# Mutating a nanobody against a lasso peptide biosynthesis B2 protein

Target, from the Xanthomonadaceae lasso peptide biosynthesis B2 protein: MQKPLGHYTEVVAIVLAAKLRLELLPFAQVLDRVARGRRSAGVWNASSPAPEEDRLIRAAAVFRQVRLFVPVGMRCLIDSLALVKFLQKRKLHANIVFGVAIDPFSAHCWVQAGDLVLNDTLGNVASHIPIRVV

Starting nanobody: QVQLQESGGGLVQAGDSLRLSCTTSGSLFRLPNMGWFRQAPGEEREFGASITSRGRTEYADSVKGRFTISRDNAKNTVYLQMNSLKAEDTAVYYCAARLRTVVEPYPPYRYWGQGTQVTVSS

The nanobody's binding loops, CDR1 to CDR3, gather around target residues Gln112 to Leu122, with CDR1 also reaching Pro130 to Val133. Numbering is sequential along each chain, not by an antibody scheme, and every mutation is in the binder. All structures and binding effects here are computed; no binder has been made or assayed.

## Serine in place of Thr101

Does removing a methyl group in CDR3 matter? Predicted affinity increases, and this mutant becomes the current lead. Both residues rest against target Val117 and Leu122, so the contacts leave the gain unexplained.

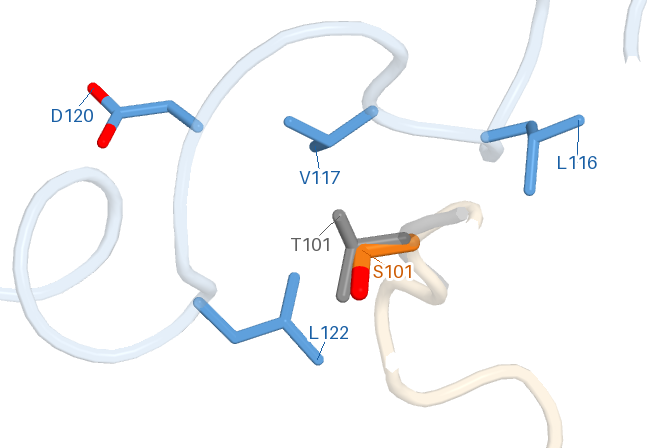
Serine (orange) replaces Thr101 (gray), with target Val117 and Leu122 in blue. These views use one predicted model apiece and draw its polar contacts as dashes; the discussion ignores those that don't recur across predictions.

## Proline in place of Arg100

How does proline fare at this CDR3 position? It is predicted to be severely damaging. Arg100 forms salt bridges with target Glu53 and Asp115 and backbone hydrogen bonds with Asp115 and Val117, while the mutant cannot be placed reliably. Proline lacks both the charge and a backbone NH, probably undoing this pairing.

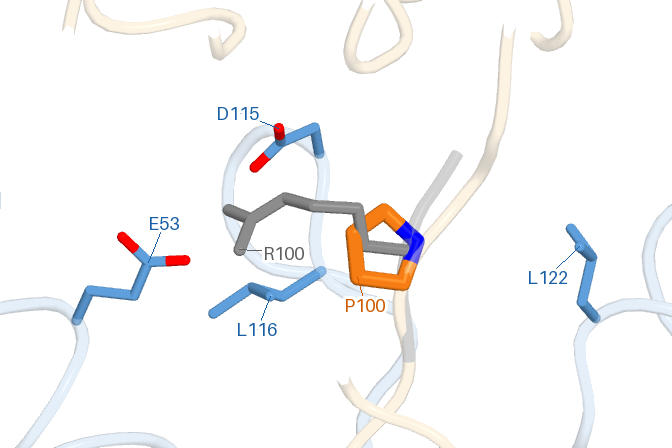
Proline replaces Arg100 near target Glu53 and Asp115.

## Leucine in place of Pro32, valine in place of Leu99

What follows from changing CDR1 and CDR3 together? The mutant greatly outperforms the current lead in silico, and both mutations are kept. Position 32 still only grazes target Asp115, while position 99 shifts from Asp115 to Leu122. Binder Leu31 gains packing against target Val97 and Gln112 and a backbone hydrogen bond to the latter. The loops may settle better, though neither mutation can be credited alone.

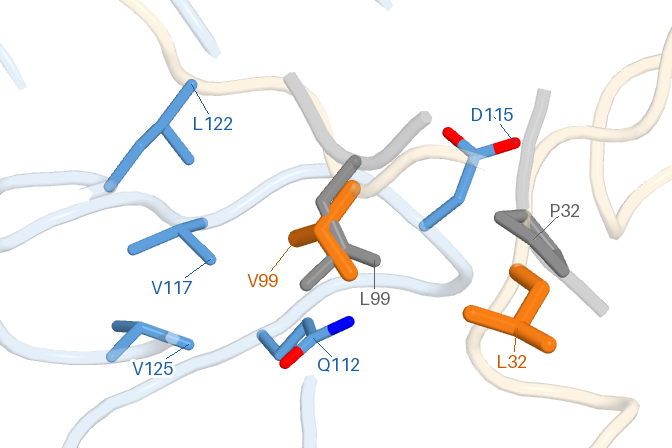
Leucine replaces Pro32 and valine replaces Leu99, with target Gln112, Asp115 and Leu122.

## Lysine in place of Arg100

What does a different positive residue do? It is predicted to be tolerated, without displacing the current lead. Lysine loses the salt bridge to target Asp115 but keeps the one to Glu53 and the backbone pairing, which appear sufficient.

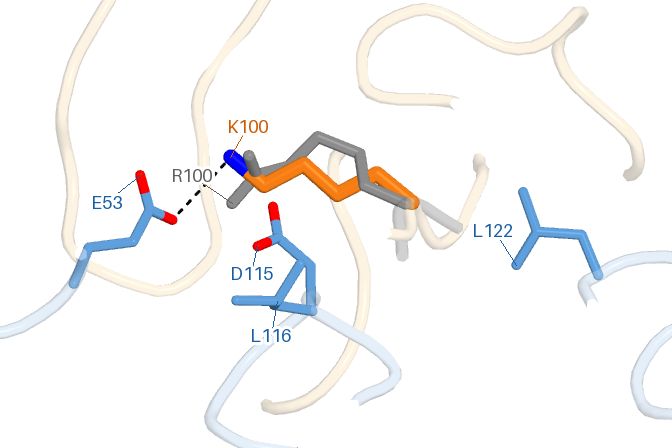
Lysine replaces Arg100 near target Glu53 and Asp115.

## Glycine in place of Asn33

What happens without this CDR1 side chain? Predicted affinity hardly changes, and asparagine stays. Its hydrogen bond to target Asp115 disappears in the mutant, but binder Ser53 gains one there, perhaps compensating.

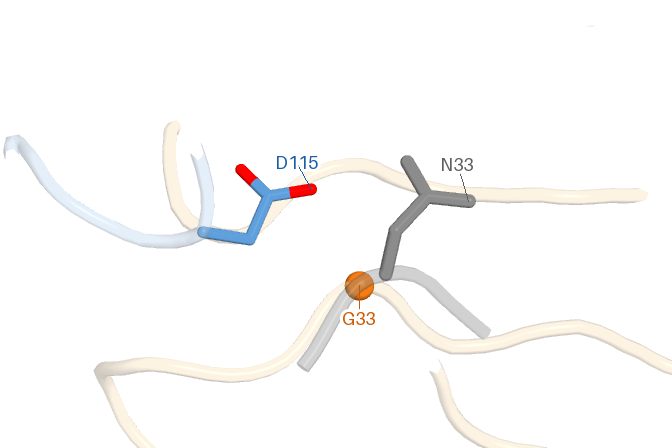
Glycine replaces Asn33 beside target Asp115.

## Alanine in place of both Leu31 and Val102

What comes of shortening hydrophobic residues in CDR1 and CDR3? The mutant is far less likely to bind, by the model. Leu31 had covered target Val97 and Gln112, and Val102 target Ile57, Leu116 and Leu118; now no dependable binding geometry emerges. Lost packing is a plausible cause, but the two effects cannot be separated.

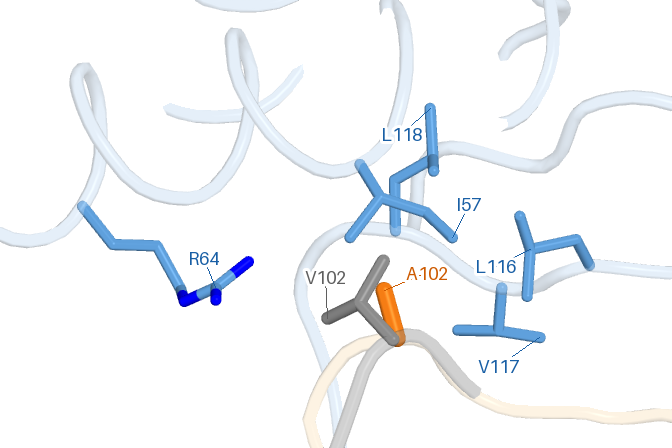
Alanine replaces Val102 near target Ile57, Leu116 and Leu118.

## Threonine in place of Val102

How does a polar residue of valine's shape compare? It performs about equally in silico and is not adopted. Threonine preserves the packing against target Ile57, Leu116 and Leu118 and the backbone bond with Val117.

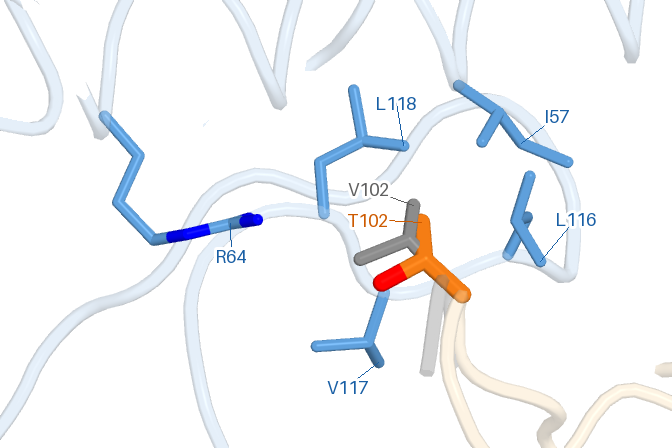
Threonine replaces Val102 near target Ile57, Val117 and Leu118.

## Arginine in place of Leu31

What does a charge do here in CDR1? Predicted affinity decreases. Arginine keeps the contacts with target Gln112 but loses Val97. Tolerated mutants lose that contact too, so the cost may lie in bringing a charge to a partly hydrophobic surface.

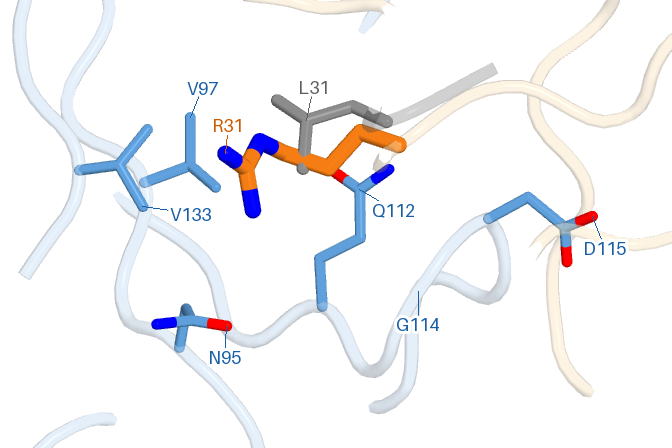
Arginine replaces Leu31 near target Val97 and Gln112.

## Asparagine in place of Ser53, leucine in place of Val99

How does a CDR2 mutation combine with restoring leucine in CDR3? The pair is predicted to destabilize the complex. Position 53 loses its hydrogen bonds with target Asp115, and position 99 moves from target Leu122 to Gln112, Asp115 and Val117. Binder Leu31 also loses its bond to Gln112. Either mutation could be responsible.

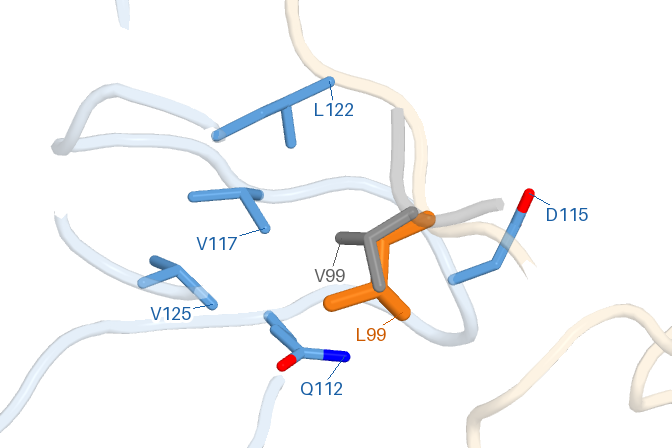
Leucine replaces Val99 near target Gln112, Asp115 and Val117.

## Proline in place of Val99

What if this side chain becomes a ring? Predicted affinity decreases sharply. Proline touches target Leu122 just as valine does, so the contacts explain little. It may distort the backbone beside binder Arg100.

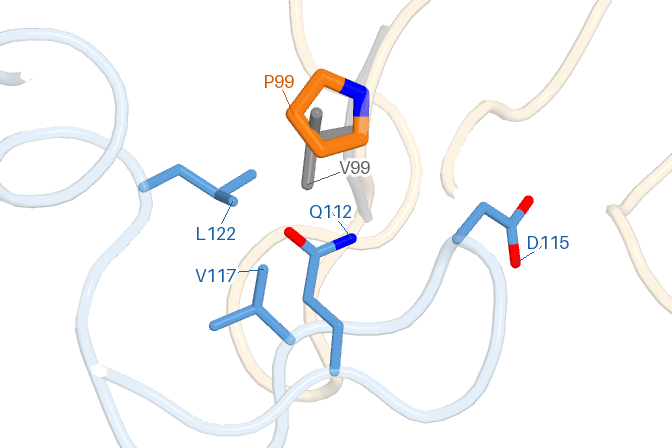
Proline replaces Val99 near target Val117 and Leu122.

## Tyrosine in place of Ser27, serine in place of Val102

What results from enlarging a CDR1 residue while shrinking one in CDR3? The combination is predicted to be neutral and is not kept. Tyrosine makes fuller contact with target Pro130. Ser102 gives up target Leu116 but retains the backbone bond with Val117 and adds a side-chain bond to that backbone. Opposing effects could be hidden here.

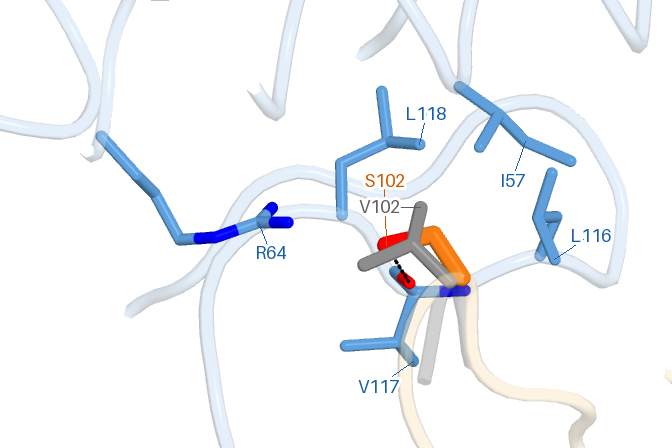
Serine replaces Val102 near target Leu116 and Val117.

## Tryptophan in place of Val102

How does this position respond to bulk? Tryptophan is predicted to be tolerated, though valine stays. It loses target Leu116 and the backbone bond with Val117, but keeps Ile57 and Leu118 and spreads over Arg64, Val117 and Asn119. This suggests an open surface with room to spare.

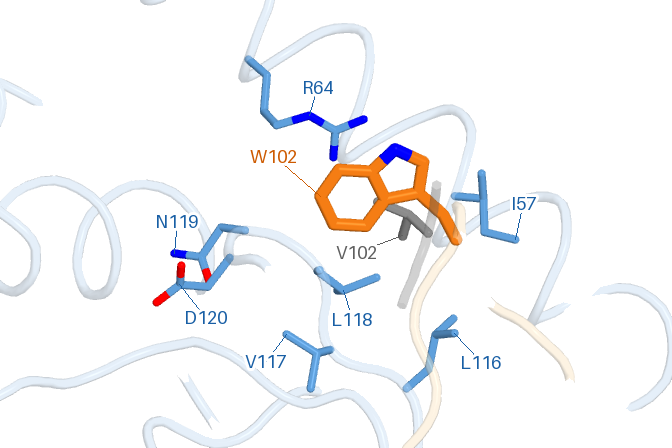
Tryptophan replaces Val102 near target Ile57, Arg64 and Asn119.

## Phenylalanine in place of Leu28

What does an aromatic ring do at this CDR1 position? It is predicted to stabilize the complex and joins the current lead. Leucine only brushes target Val133, whereas phenylalanine lies against Val97, Gln112, Pro130 and Val133. The broad ring probably covers this largely hydrophobic patch better.

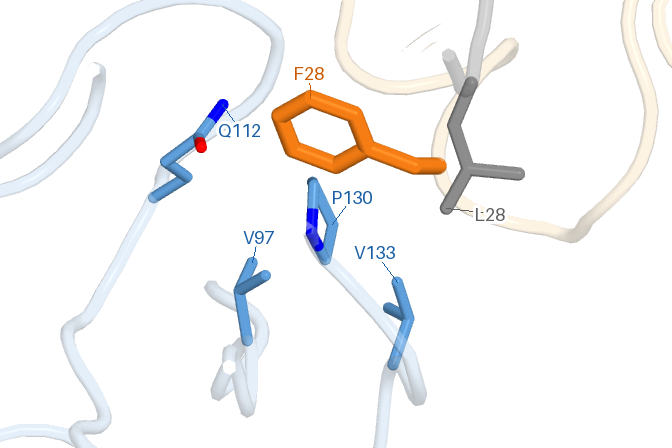
Phenylalanine replaces Leu28 among target Val97, Gln112, Pro130 and Val133.

## Glycine in place of Arg98

What follows from removing this CDR3 side chain? The mutant underperforms in silico. Neither residue does more than graze target Asp115, but binder Phe28 slides from target Val97 and Gln112 toward Ile131 and Arg132. Arginine may help hold the loops in position.

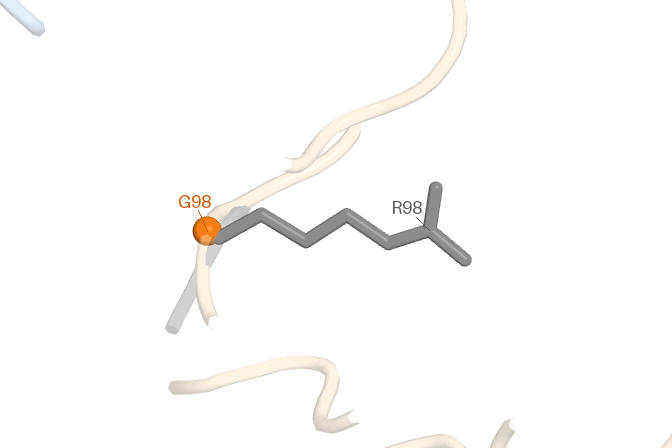
Glycine replaces Arg98, with no target residue close enough to show.

## Leucine in place of Val103

How does an extra carbon here in CDR3 fare? Binding becomes less likely, by the model. Valine has no consistent target contact, while leucine reaches target Asp120 and Thr121. Binder Phe28 loses target Val133, but the contacts offer no clear cause.

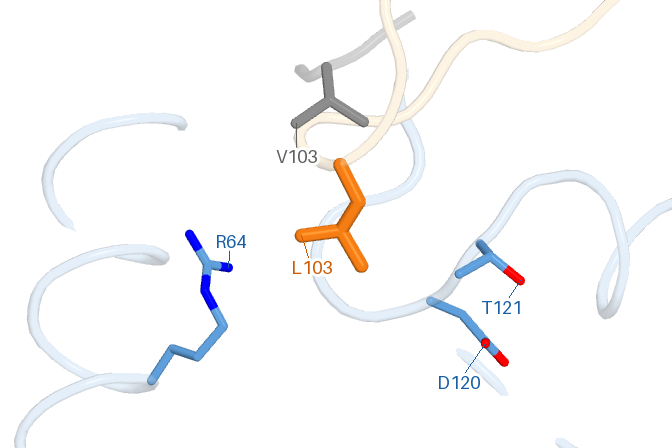
Leucine replaces Val103 near target Asp120 and Thr121.

## Proline in place of Tyr106

What does proline do farther along CDR3? It is predicted to destabilize the complex greatly. Neither residue touches the target consistently, so the cause may be altered loop shape, with three prolines now in a row.

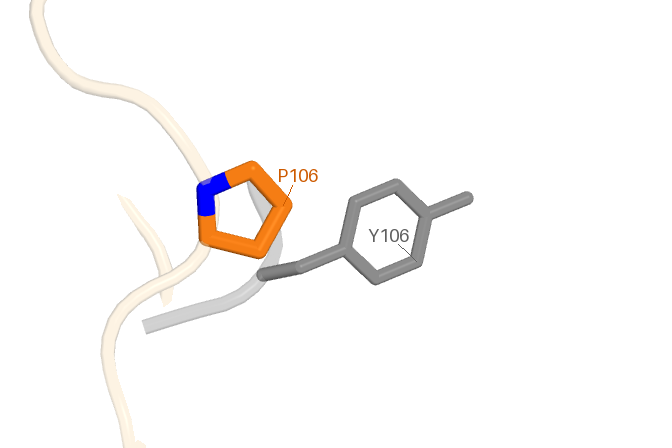
Proline replaces Tyr106, with no target residue near enough to draw.

## Histidine in place of Arg110

Does a shorter residue near the end of CDR3 matter? Predicted affinity is about level, and arginine remains. Contact moves from target Ala126 to Leu122, apparently an even trade.

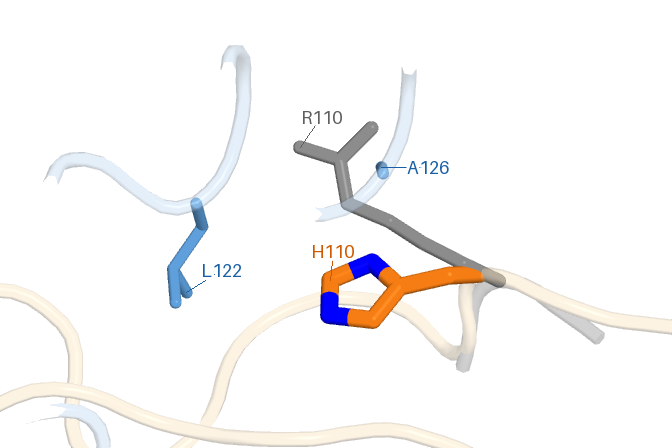
Histidine replaces Arg110 near target Leu122 and Ala126.

## Tyrosine in place of Arg54

What comes of exchanging charge for a ring in CDR2? The mutant roughly matches the current lead in silico and is not adopted. Arginine skims target His93 and Gly114, while tyrosine meets Trp44 and Gly114 and hydrogen-bonds to the latter's backbone. The added contacts bring no evident predicted benefit.

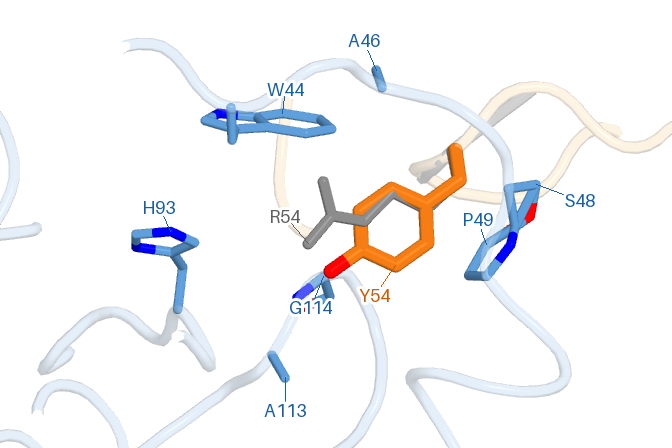
Tyrosine replaces Arg54 near target Trp44, His93 and Gly114.

## What this target wants

The best design carries Phe28, Leu32, Val99 and Ser101, and far outperforms the starting nanobody in silico.

Its sequence: QVQLQESGGGLVQAGDSLRLSCTTSGSFFRLLNMGWFRQAPGEEREFGASITSRGRTEYADSVKGRFTISRDNAKNTVYLQMNSLKAEDTAVYYCAARVRSVVEPYPPYRYWGQGTQVTVSS

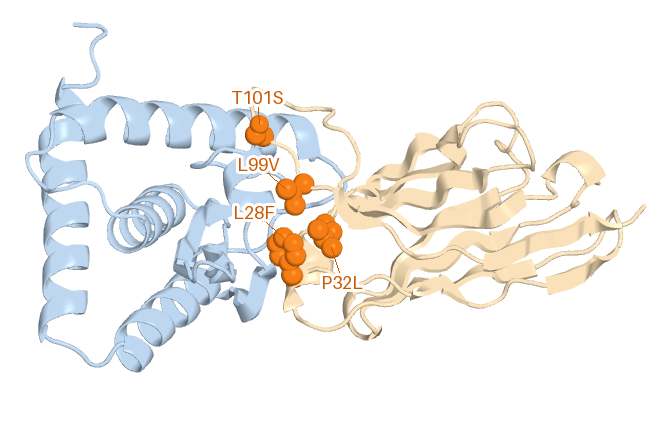
The final complex shows the target in pale blue, the binder in pale orange and the mutated side chains as orange spheres.

The predictions favor large hydrophobic residues in CDR1, with phenylalanine at 28 and leucine at 31 covering the target surface around Val97, Gln112 and Val133. In CDR3 they favor arginine or lysine at 100, its charge facing target Glu53 and its backbone paired with Asp115 and Val117. Small neighbors suit it: serine at 101, and valine at 99 in combination with leucine at 32. Binder Ser53 supplies hydrogen bonds to target Asp115, while position 102 accepts polar or bulky residues beside target Ile57.

The predictions disfavor proline at binder positions 99, 100 and 106, arginine at 31, paired alanines at 31 and 102, and asparagine at 53 combined with leucine at 99. They also favor keeping binder Arg98, Val103 and Tyr106, which have little contact with the target but may shape the loops that meet it.